User: The target is a transcriptional regulator: MTANEQIIALVKPEYLKKIPKIFRKHATESTCKLIAREHVDLYKAFEDGEPTESQKQEMTDLINGIFEERMKKHKMM
The starting antibody Fv is: VH: QVQLQESGPGLVKPSQTLSLTCSFSGFSEPLSDMSVGWIRQPSGKGLEWLAYIASNDNTEYNPSLKSRLTISKDTSKNQVSLKITSVTAADTAVYFCARVDWFAFDYWGQGTLVTVSS VL: DIQMTQSTSSLSASVGDRVTITCRASQRIGNHLAWYQQKPGKAVKLLIYYASRLASGVPSRFSGSGSGTDYTLTISSLQQEDFATYFCQQLYSFPITFGQGTKLEIK

Predicted starting complex, target first:
Amino acid sequence: MTANEQIIALVKPEYLKKIPKIFRKHATESTCKLIAREHVDLYKAFEDGEPTESQKQEMTDLINGIFEERMKKHKMM
Amino acid sequence: QVQLQESGPGLVKPSQTLSLTCSFSGFSEPLSDMSVGWIRQPSGKGLEWLAYIASNDNTEYNPSLKSRLTISKDTSKNQVSLKITSVTAADTAVYFCARVDWFAFDYWGQGTLVTVSS
Amino acid sequence: DIQMTQSTSSLSASVGDRVTITCRASQRIGNHLAWYQQKPGKAVKLLIYYASRLASGVPSRFSGSGSGTDYTLTISSLQQEDFATYFCQQLYSFPITFGQGTKLEIK
């Protein structure tokens, strides 16, 4: 699995289901681009293929926080 | 303060290339993180989707026009462009750009009328 | 291609009326459906997405419902500013397609 695939797998399914199917991949990929440029060391741990359990939890909180912020912006929550 | 503004030639002769530009201002996200579509509406008719450019620069075109369409993004100018080659009277319409914020086309421009006439 | 059909092209109603506009997809679209409002000379306005979610700033008199292939937009009590053309749009697959529109006119 790629770094992006591992990171996207951490997103709550309920958030993904609210995103139109044709836009879903682009929403997840743009979020991974944001993480890669703003959280370089954490992203690198996933690229290297062996994130610690602490890094997995940190990434889980990060990506779901980003999705949650987007959902709040659109009054989906 | 959020604005999408279409810009086009107003009048184009048949067989020429129609060039349209959509300019973005006031958005908190950079254009490189946005997905943008072009939609047109002939007078008194419905909406027809033309093209889409994703945040990752992948493109999708309406298959009925795909050989004539080119969509592009210039993030340095904060602009998205659409070209339509070999225009005819059937291409006379109001042209809209619209952005996607993951869920729908949430902001549209006011549209720009393009008339194809000799 | 997914065809979106709004069987009614024009509808007459009075202020205060309850109005329902229908939209049918040629295949199941998993609630990936939006409703838009268009007035002459103005930018198109998003009303509803994901079949039933109200967009920011849209009055609560607007609601969306449906699933599978059959979707509706309801305006519970028409206001003067609601006379416009309404379009549905599927967001399930490319090419993106719209219904033909339903023009809501004052009676």

Reply: The structures and binding effects here are computed, not measured, and may be mistaken.

User: Numbering sequentially along each chain, take heavy Ser55Thr with light Leu91Lys. The serine grazes target His26, Ser30 and Lys33; the leucine rests against target Pro20, Ile22 and Phe23. Do these changes reduce affinity?

Reply: Yes, predicted affinity falls sharply, so the starting design stays. No reliable pose emerges. Burying a charge in that nonpolar patch is a plausible cause, though the changes aren't separated.

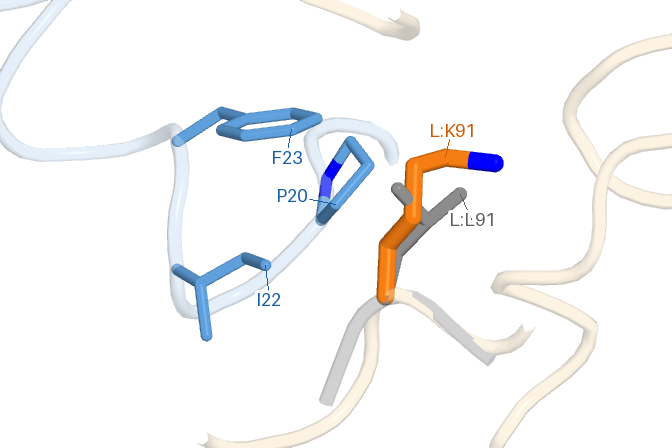
Light Leu91Lys, with the old side chain gray, the new one orange and target Pro20, Ile22 and Phe23 blue. Dashes in these pictures mark polar contacts in a single prediction; the description keeps to bonds found in a majority of the models.

User: Light Tyr92 lies against target Lys21. Could light Tyr92Asp with heavy Ser55Ala give a tighter hold?

Reply: No, the modelled hold stays similar, and neither is kept. The aspartate adds a salt bridge to target Lys21, and the alanine's backbone hydrogen-bonds to target Lys33. Competition from water may limit their value.

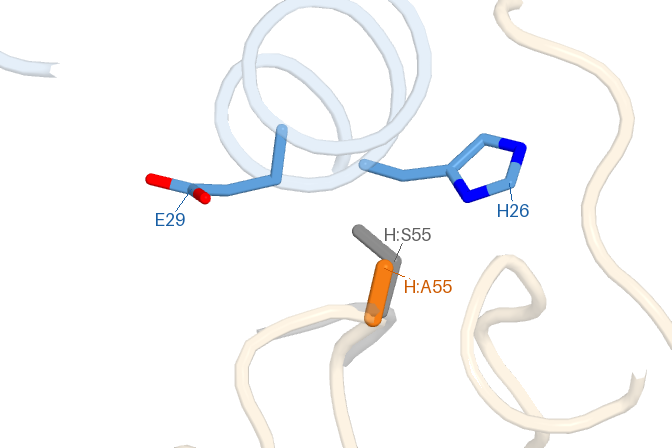
Heavy Ser55Ala near target His26 and Glu29, with the old binder laid onto the new pose.

User: Light Tyr49, in the framework, touches target His74 and Met76 and hydrogen-bonds to that histidine's backbone. With light Tyr49Trp and heavy Ser55Lys, would binding get stronger?

Reply: No, predicted binding stays about level, so both are dropped. The tryptophan touches only target His74. The lysine meets target His26 and Ser30, but heavy Asp33 loses its salt bridge to target Arg37, so gains and losses may cancel.

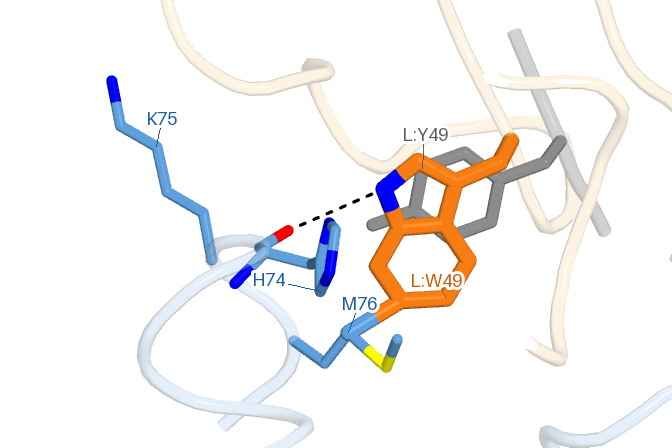
Light Tyr49Trp beside target His74, Lys75 and Met76.

User: In CDR-H3, heavy Asp101 pairs with target Arg70 and hydrogen-bonds to His74, while heavy Trp102 contacts target Ile19, Ala27, Phe67 and Arg70. I only have budget for improvements. Does heavy Asp101Ser with Trp102Ala qualify?

Reply: It doesn't; computed binding goes down. Both small replacements merely skim the target. Losing the broad ring and the salt bridge together probably leaves this loop little grip.

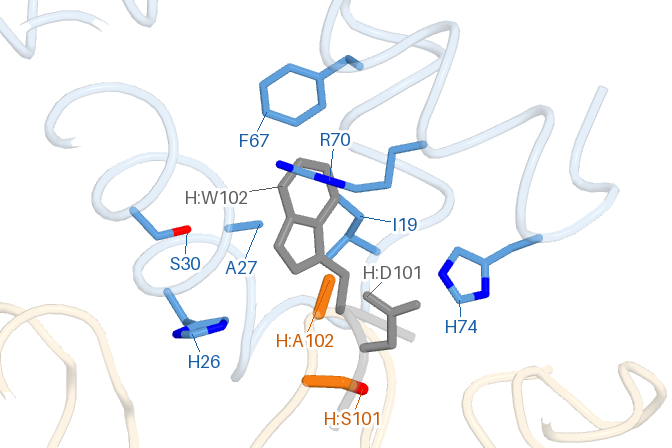
Heavy Asp101Ser and Trp102Ala among target Ile19, Ala27, Phe67, Arg70 and His74.

User: Say whether heavy Ser55Val alone, replacing that lightly touching serine, hurts or helps.

Reply: It is predicted to help, and this mutant becomes the best design so far. Valine settles against target His26, Ser30 and Lys33, and heavy Val100 also reaches target His26. The compact, branched side chain likely fits this helical surface more closely than serine.

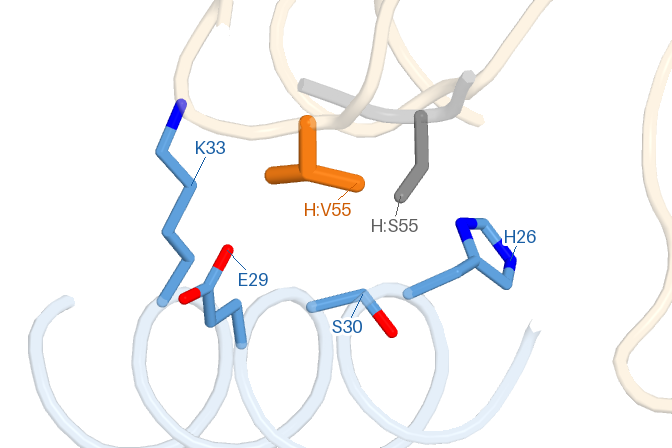
Heavy Ser55Val beside target His26, Glu29, Ser30 and Lys33.

User: Heavy Trp102 now also touches target His26 and Met71. True or false: replacing it and the new valine, with heavy Trp102Val and Val55Arg, loosens binding relative to the best design so far.

Reply: True, predicted binding is far weaker. The arginine touches only target Ser30, the valine reaches just target Ile19, Arg70 and His74, and the salt bridge to target Arg37 disappears. Valine probably underfills the tryptophan's site, though the arginine may contribute.

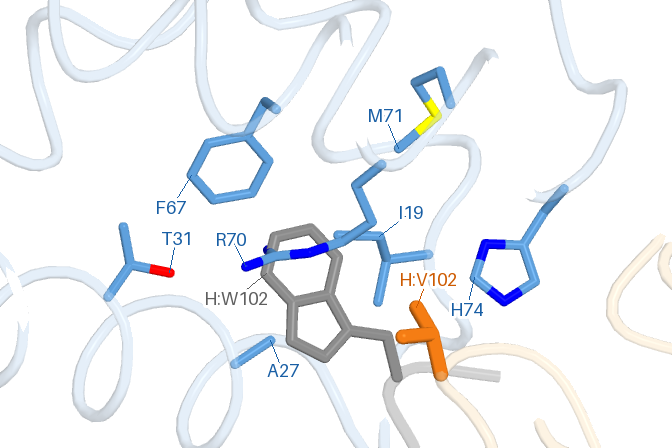
Heavy Trp102Val among target Ile19, Ala27, Phe67, Arg70, Met71 and His74.

User: Light Tyr50 contacts target Lys18 and Met76, and light Tyr92 contacts target Lys21. Do light Tyr50His and Tyr92Phe reduce affinity?

Reply: No, expected affinity is about unchanged, and neither carries forward. Both new rings keep the same partners, suggesting the tyrosine hydroxyls matter little.

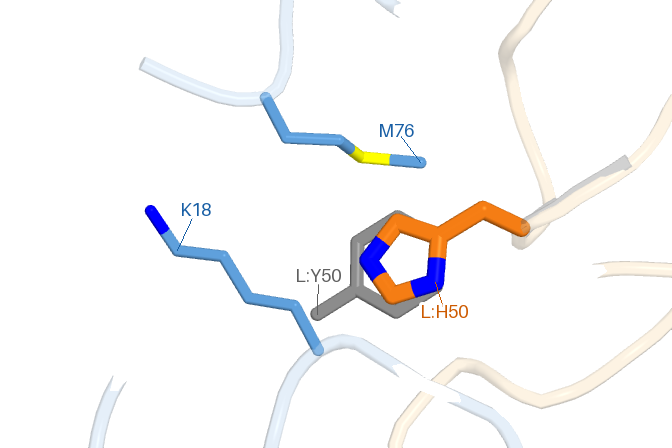
Light Tyr50His beside target Lys18 and Met76.

User: Heavy Ser35 hydrogen-bonds to target His26; heavy Phe103 sits among target Ile19, Pro20, Met71, His74 and Met76. Could heavy Ser35Asp with Phe103Tyr tighten the hold?

Reply: No, the modelled hold is much looser. The aspartate touches target His26 without the hydrogen bond, and the tyrosine misses target Met71. Burying a new charge or hydroxyl may be the cost.

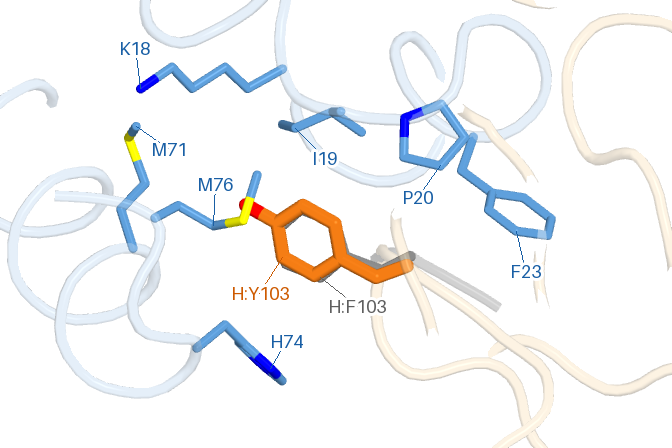
Heavy Phe103Tyr among target Ile19, Pro20, Met71, His74 and Met76.

User: Light Phe94 and Ile96 both press against target Ile22. If the binder carried light Phe94Trp and Ile96Trp, would binding strengthen?

Reply: No, it is predicted to weaken greatly. There is no dependable pose to inspect, but two tryptophans may overcrowd the space around target Ile22.

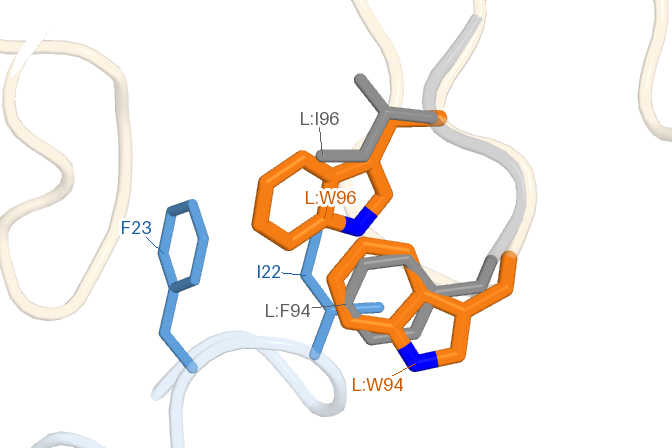
Light Phe94Trp and Ile96Trp near target Ile22 and Phe23, with the mutant laid onto the earlier design's pose.

User: Light Ser93 only brushes target Ile22, while heavy Trp102 fills its broad site. Does light Ser93Trp with heavy Trp102His earn a place in my budget?

Reply: It doesn't; predicted binding drops. The new tryptophan meets target Lys21, but the histidine retains only target Ala27 and Arg70, and heavy Asp101 loses its salt bridge. A smaller, more polar ring likely covers this site poorly.

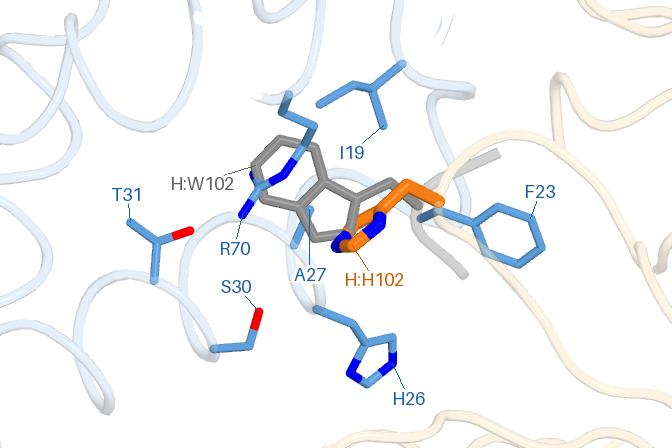
Heavy Trp102His among target Ile19, His26, Ala27 and Arg70.

User: Heavy Asp33 pairs with target Arg37, and light Leu91 touches target Pro20, Ile22 and Phe23. Say whether heavy Asp33Ala with light Leu91Met hurts or helps.

Reply: It hurts predicted binding. Methionine keeps the leucine's partners, while alanine touches target Lys33 but cannot form a salt bridge. The missing charge is the likelier cause, although it isn't isolated.

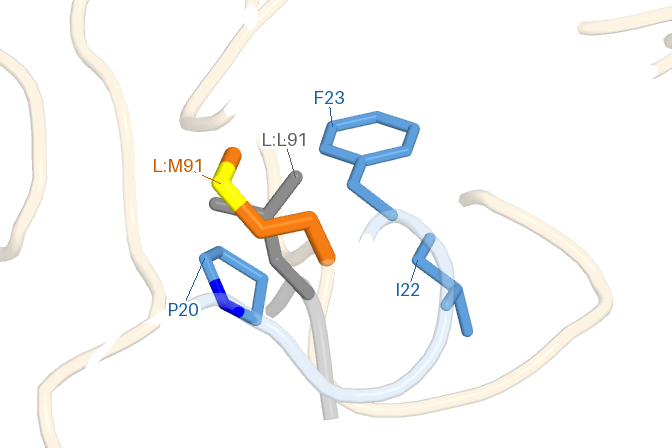
Light Leu91Met beside target Pro20, Ile22 and Phe23.

User: Heavy Phe103 and light Tyr50 share target Met76 among their contacts. True or false: heavy Phe103Val with light Tyr50Val binds less tightly than the best design so far.

Reply: False; computed binding is roughly equal, and neither is kept. Both valines touch target Pro20 and Met76, the heavy one also His74. New contacts between light His32 and target Lys21 may offset the lost rings.

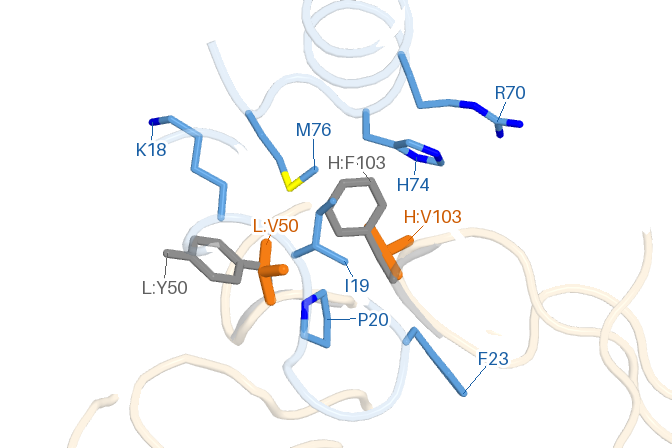
Heavy Phe103Val and light Tyr50Val near target Lys18, Ile19, Pro20, His74 and Met76.

User: Heavy Asp101 pairs with target Arg70, near heavy Phe103's largely nonpolar site. Do heavy Asp101Ile and Phe103Leu reduce affinity?

Reply: Yes, predicted affinity falls steeply, with no trustworthy pose to explain it. Since another mutant tolerates valine at heavy 103, the isoleucine is the stronger suspect.

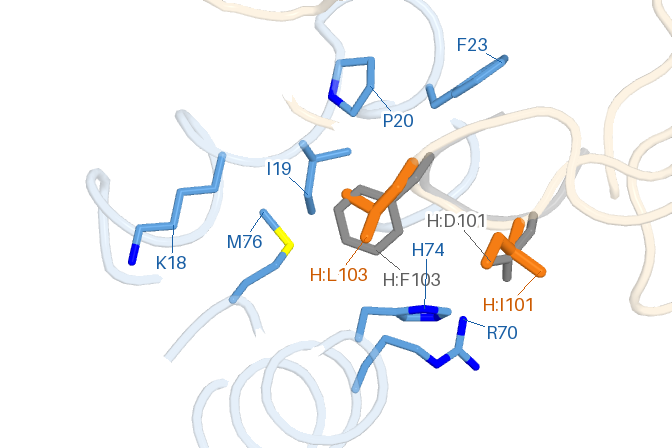
Heavy Asp101Ile and Phe103Leu near target Ile19, Pro20, Arg70, His74 and Met76.

User: Heavy Asn56 skims target Glu29; light Tyr49 hydrogen-bonds to target His74 and touches Met76. Could heavy Asn56Ser with light Tyr49Arg give a tighter hold?

Reply: No, the expected hold is similar, so both are dropped. Serine hydrogen-bonds to target Glu29 and arginine to target His74, but losing the salt bridge to target Arg70 may cancel any gain.

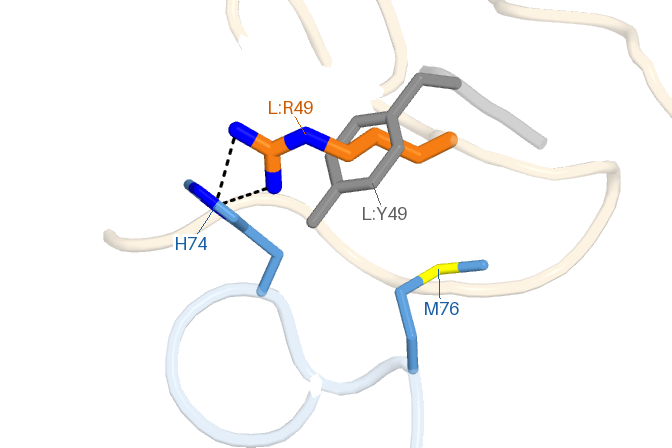
Light Tyr49Arg beside target His74 and Met76.

User: Heavy Ala54 has no lasting target contact, and light His32 touches target Ile19 and Pro20. With heavy Ala54Asp and light His32Asp, would binding get stronger?

Reply: Yes, it is predicted to strengthen, and both join the best design so far. Light Asp32 keeps target Pro20 and hydrogen-bonds to the backbone of target Lys21, while light Leu91 gains a backbone-to-backbone bond with target Ile22. Heavy Asp54 just grazes target Lys25. Negative charge plausibly suits this lysine-rich stretch, though neither change can take sole credit.

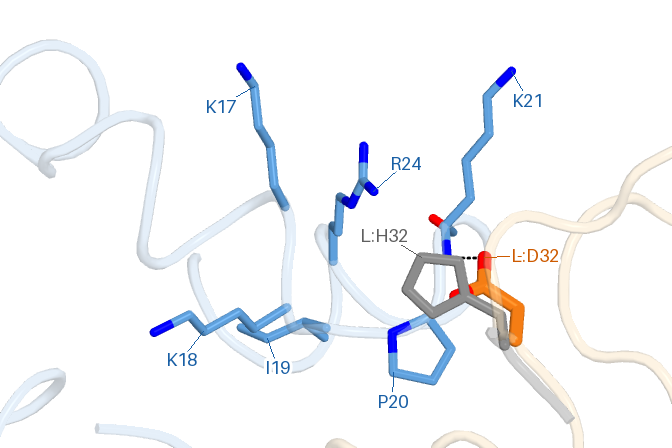
Light His32Asp near target Lys18, Ile19, Pro20, Lys21 and Arg24.

User: Heavy Asp101 still pairs with target Arg70, and light Leu91 still touches target Pro20, Ile22 and Phe23. Does heavy Asp101Pro with light Leu91Met qualify for my budget?

Reply: It doesn't; modelled binding falls a long way. Methionine preserves the leucine's contacts, but proline hardly reaches the target, and heavy Phe103 loses target Pro20. Proline may distort CDR-H3, though methionine appears in another weakened mutant too.

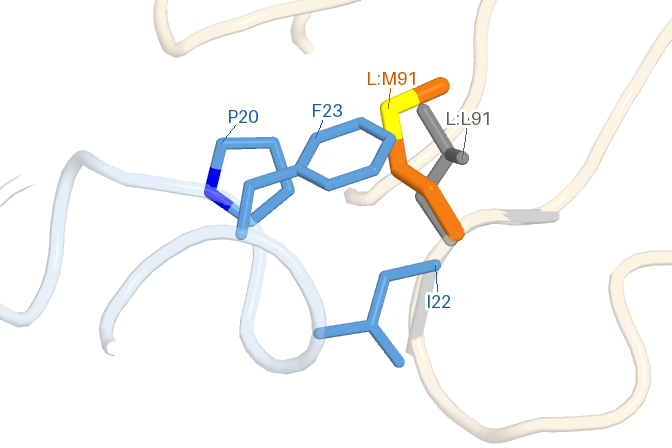
Light Leu91Met with target Pro20, Ile22 and Phe23.

User: Heavy Ser35 hydrogen-bonds to target His26, and heavy Asp101 has that same salt bridge. Say whether heavy Ser35Ala with Asp101Asn hurts or helps.

Reply: It helps predicted binding, and both are kept. Alanine rests against target His26, asparagine meets target His74, and heavy Asp33 gains a salt bridge to target Lys33. The two old polar bonds therefore seem dispensable. Asparagine may preserve aspartate's shape at a lower burial cost, but the changes aren't separated.

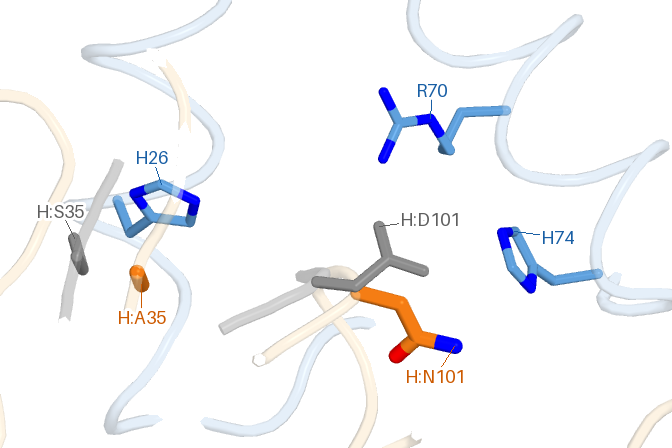
Heavy Ser35Ala and Asp101Asn near target His26, Arg70 and His74.

User: Which design is best overall?

Reply: The one carrying heavy Ser35Ala, Ala54Asp, Ser55Val and Asp101Asn with light His32Asp, which is predicted to bind far better than the start: VH: QVQLQESGPGLVKPSQTLSLTCSFSGFSEPLSDMAVGWIRQPSGKGLEWLAYIDVNDNTEYNPSLKSRLTISKDTSKNQVSLKITSVTAADTAVYFCARVNWFAFDYWGQGTLVTVSS VL: DIQMTQSTSSLSASVGDRVTITCRASQRIGNDLAWYQQKPGKAVKLLIYYASRLASGVPSRFSGSGSGTDYTLTISSLQQEDFATYFCQQLYSFPITFGQGTKLEIK

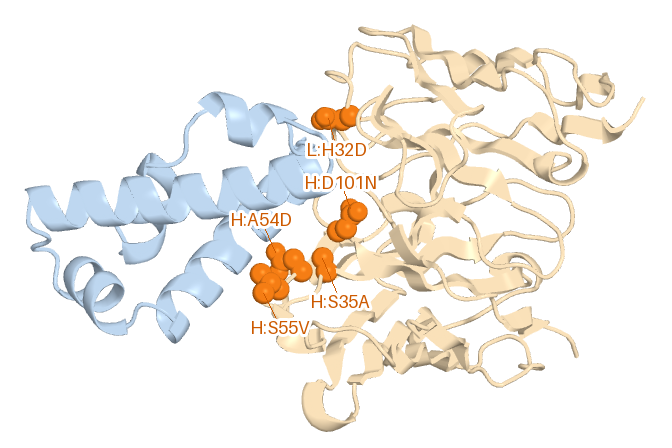
The whole final complex, with the target pale blue, the binder pale orange and side chains that differ from the start as orange spheres.

User: What does this target want from a binder?

Reply: The predictions favor a nonpolar core: a large aromatic at heavy 102 against target Ile19, Ala27, Phe67 and Arg70, and light Leu91, Phe94 and Ile96 around target Ile22. They also favor compact valine at heavy 55, the only change assessed alone.

Around that core, they favor aspartate at heavy 33 for target Lys33 and Arg37, aspartates together at heavy 54 and light 32, and small alanine at heavy 35 paired with asparagine at heavy 101. Light 49, 50 and 92 appear tolerant, and heavy 103 accepts phenylalanine or, in one pairing, valine.

Judging from paired changes, the predictions argue against shrinking heavy 102, putting charge at light 91 or heavy 35, removing it from heavy 33, enlarging light 94 and 96 together, or placing proline or isoleucine at heavy 101.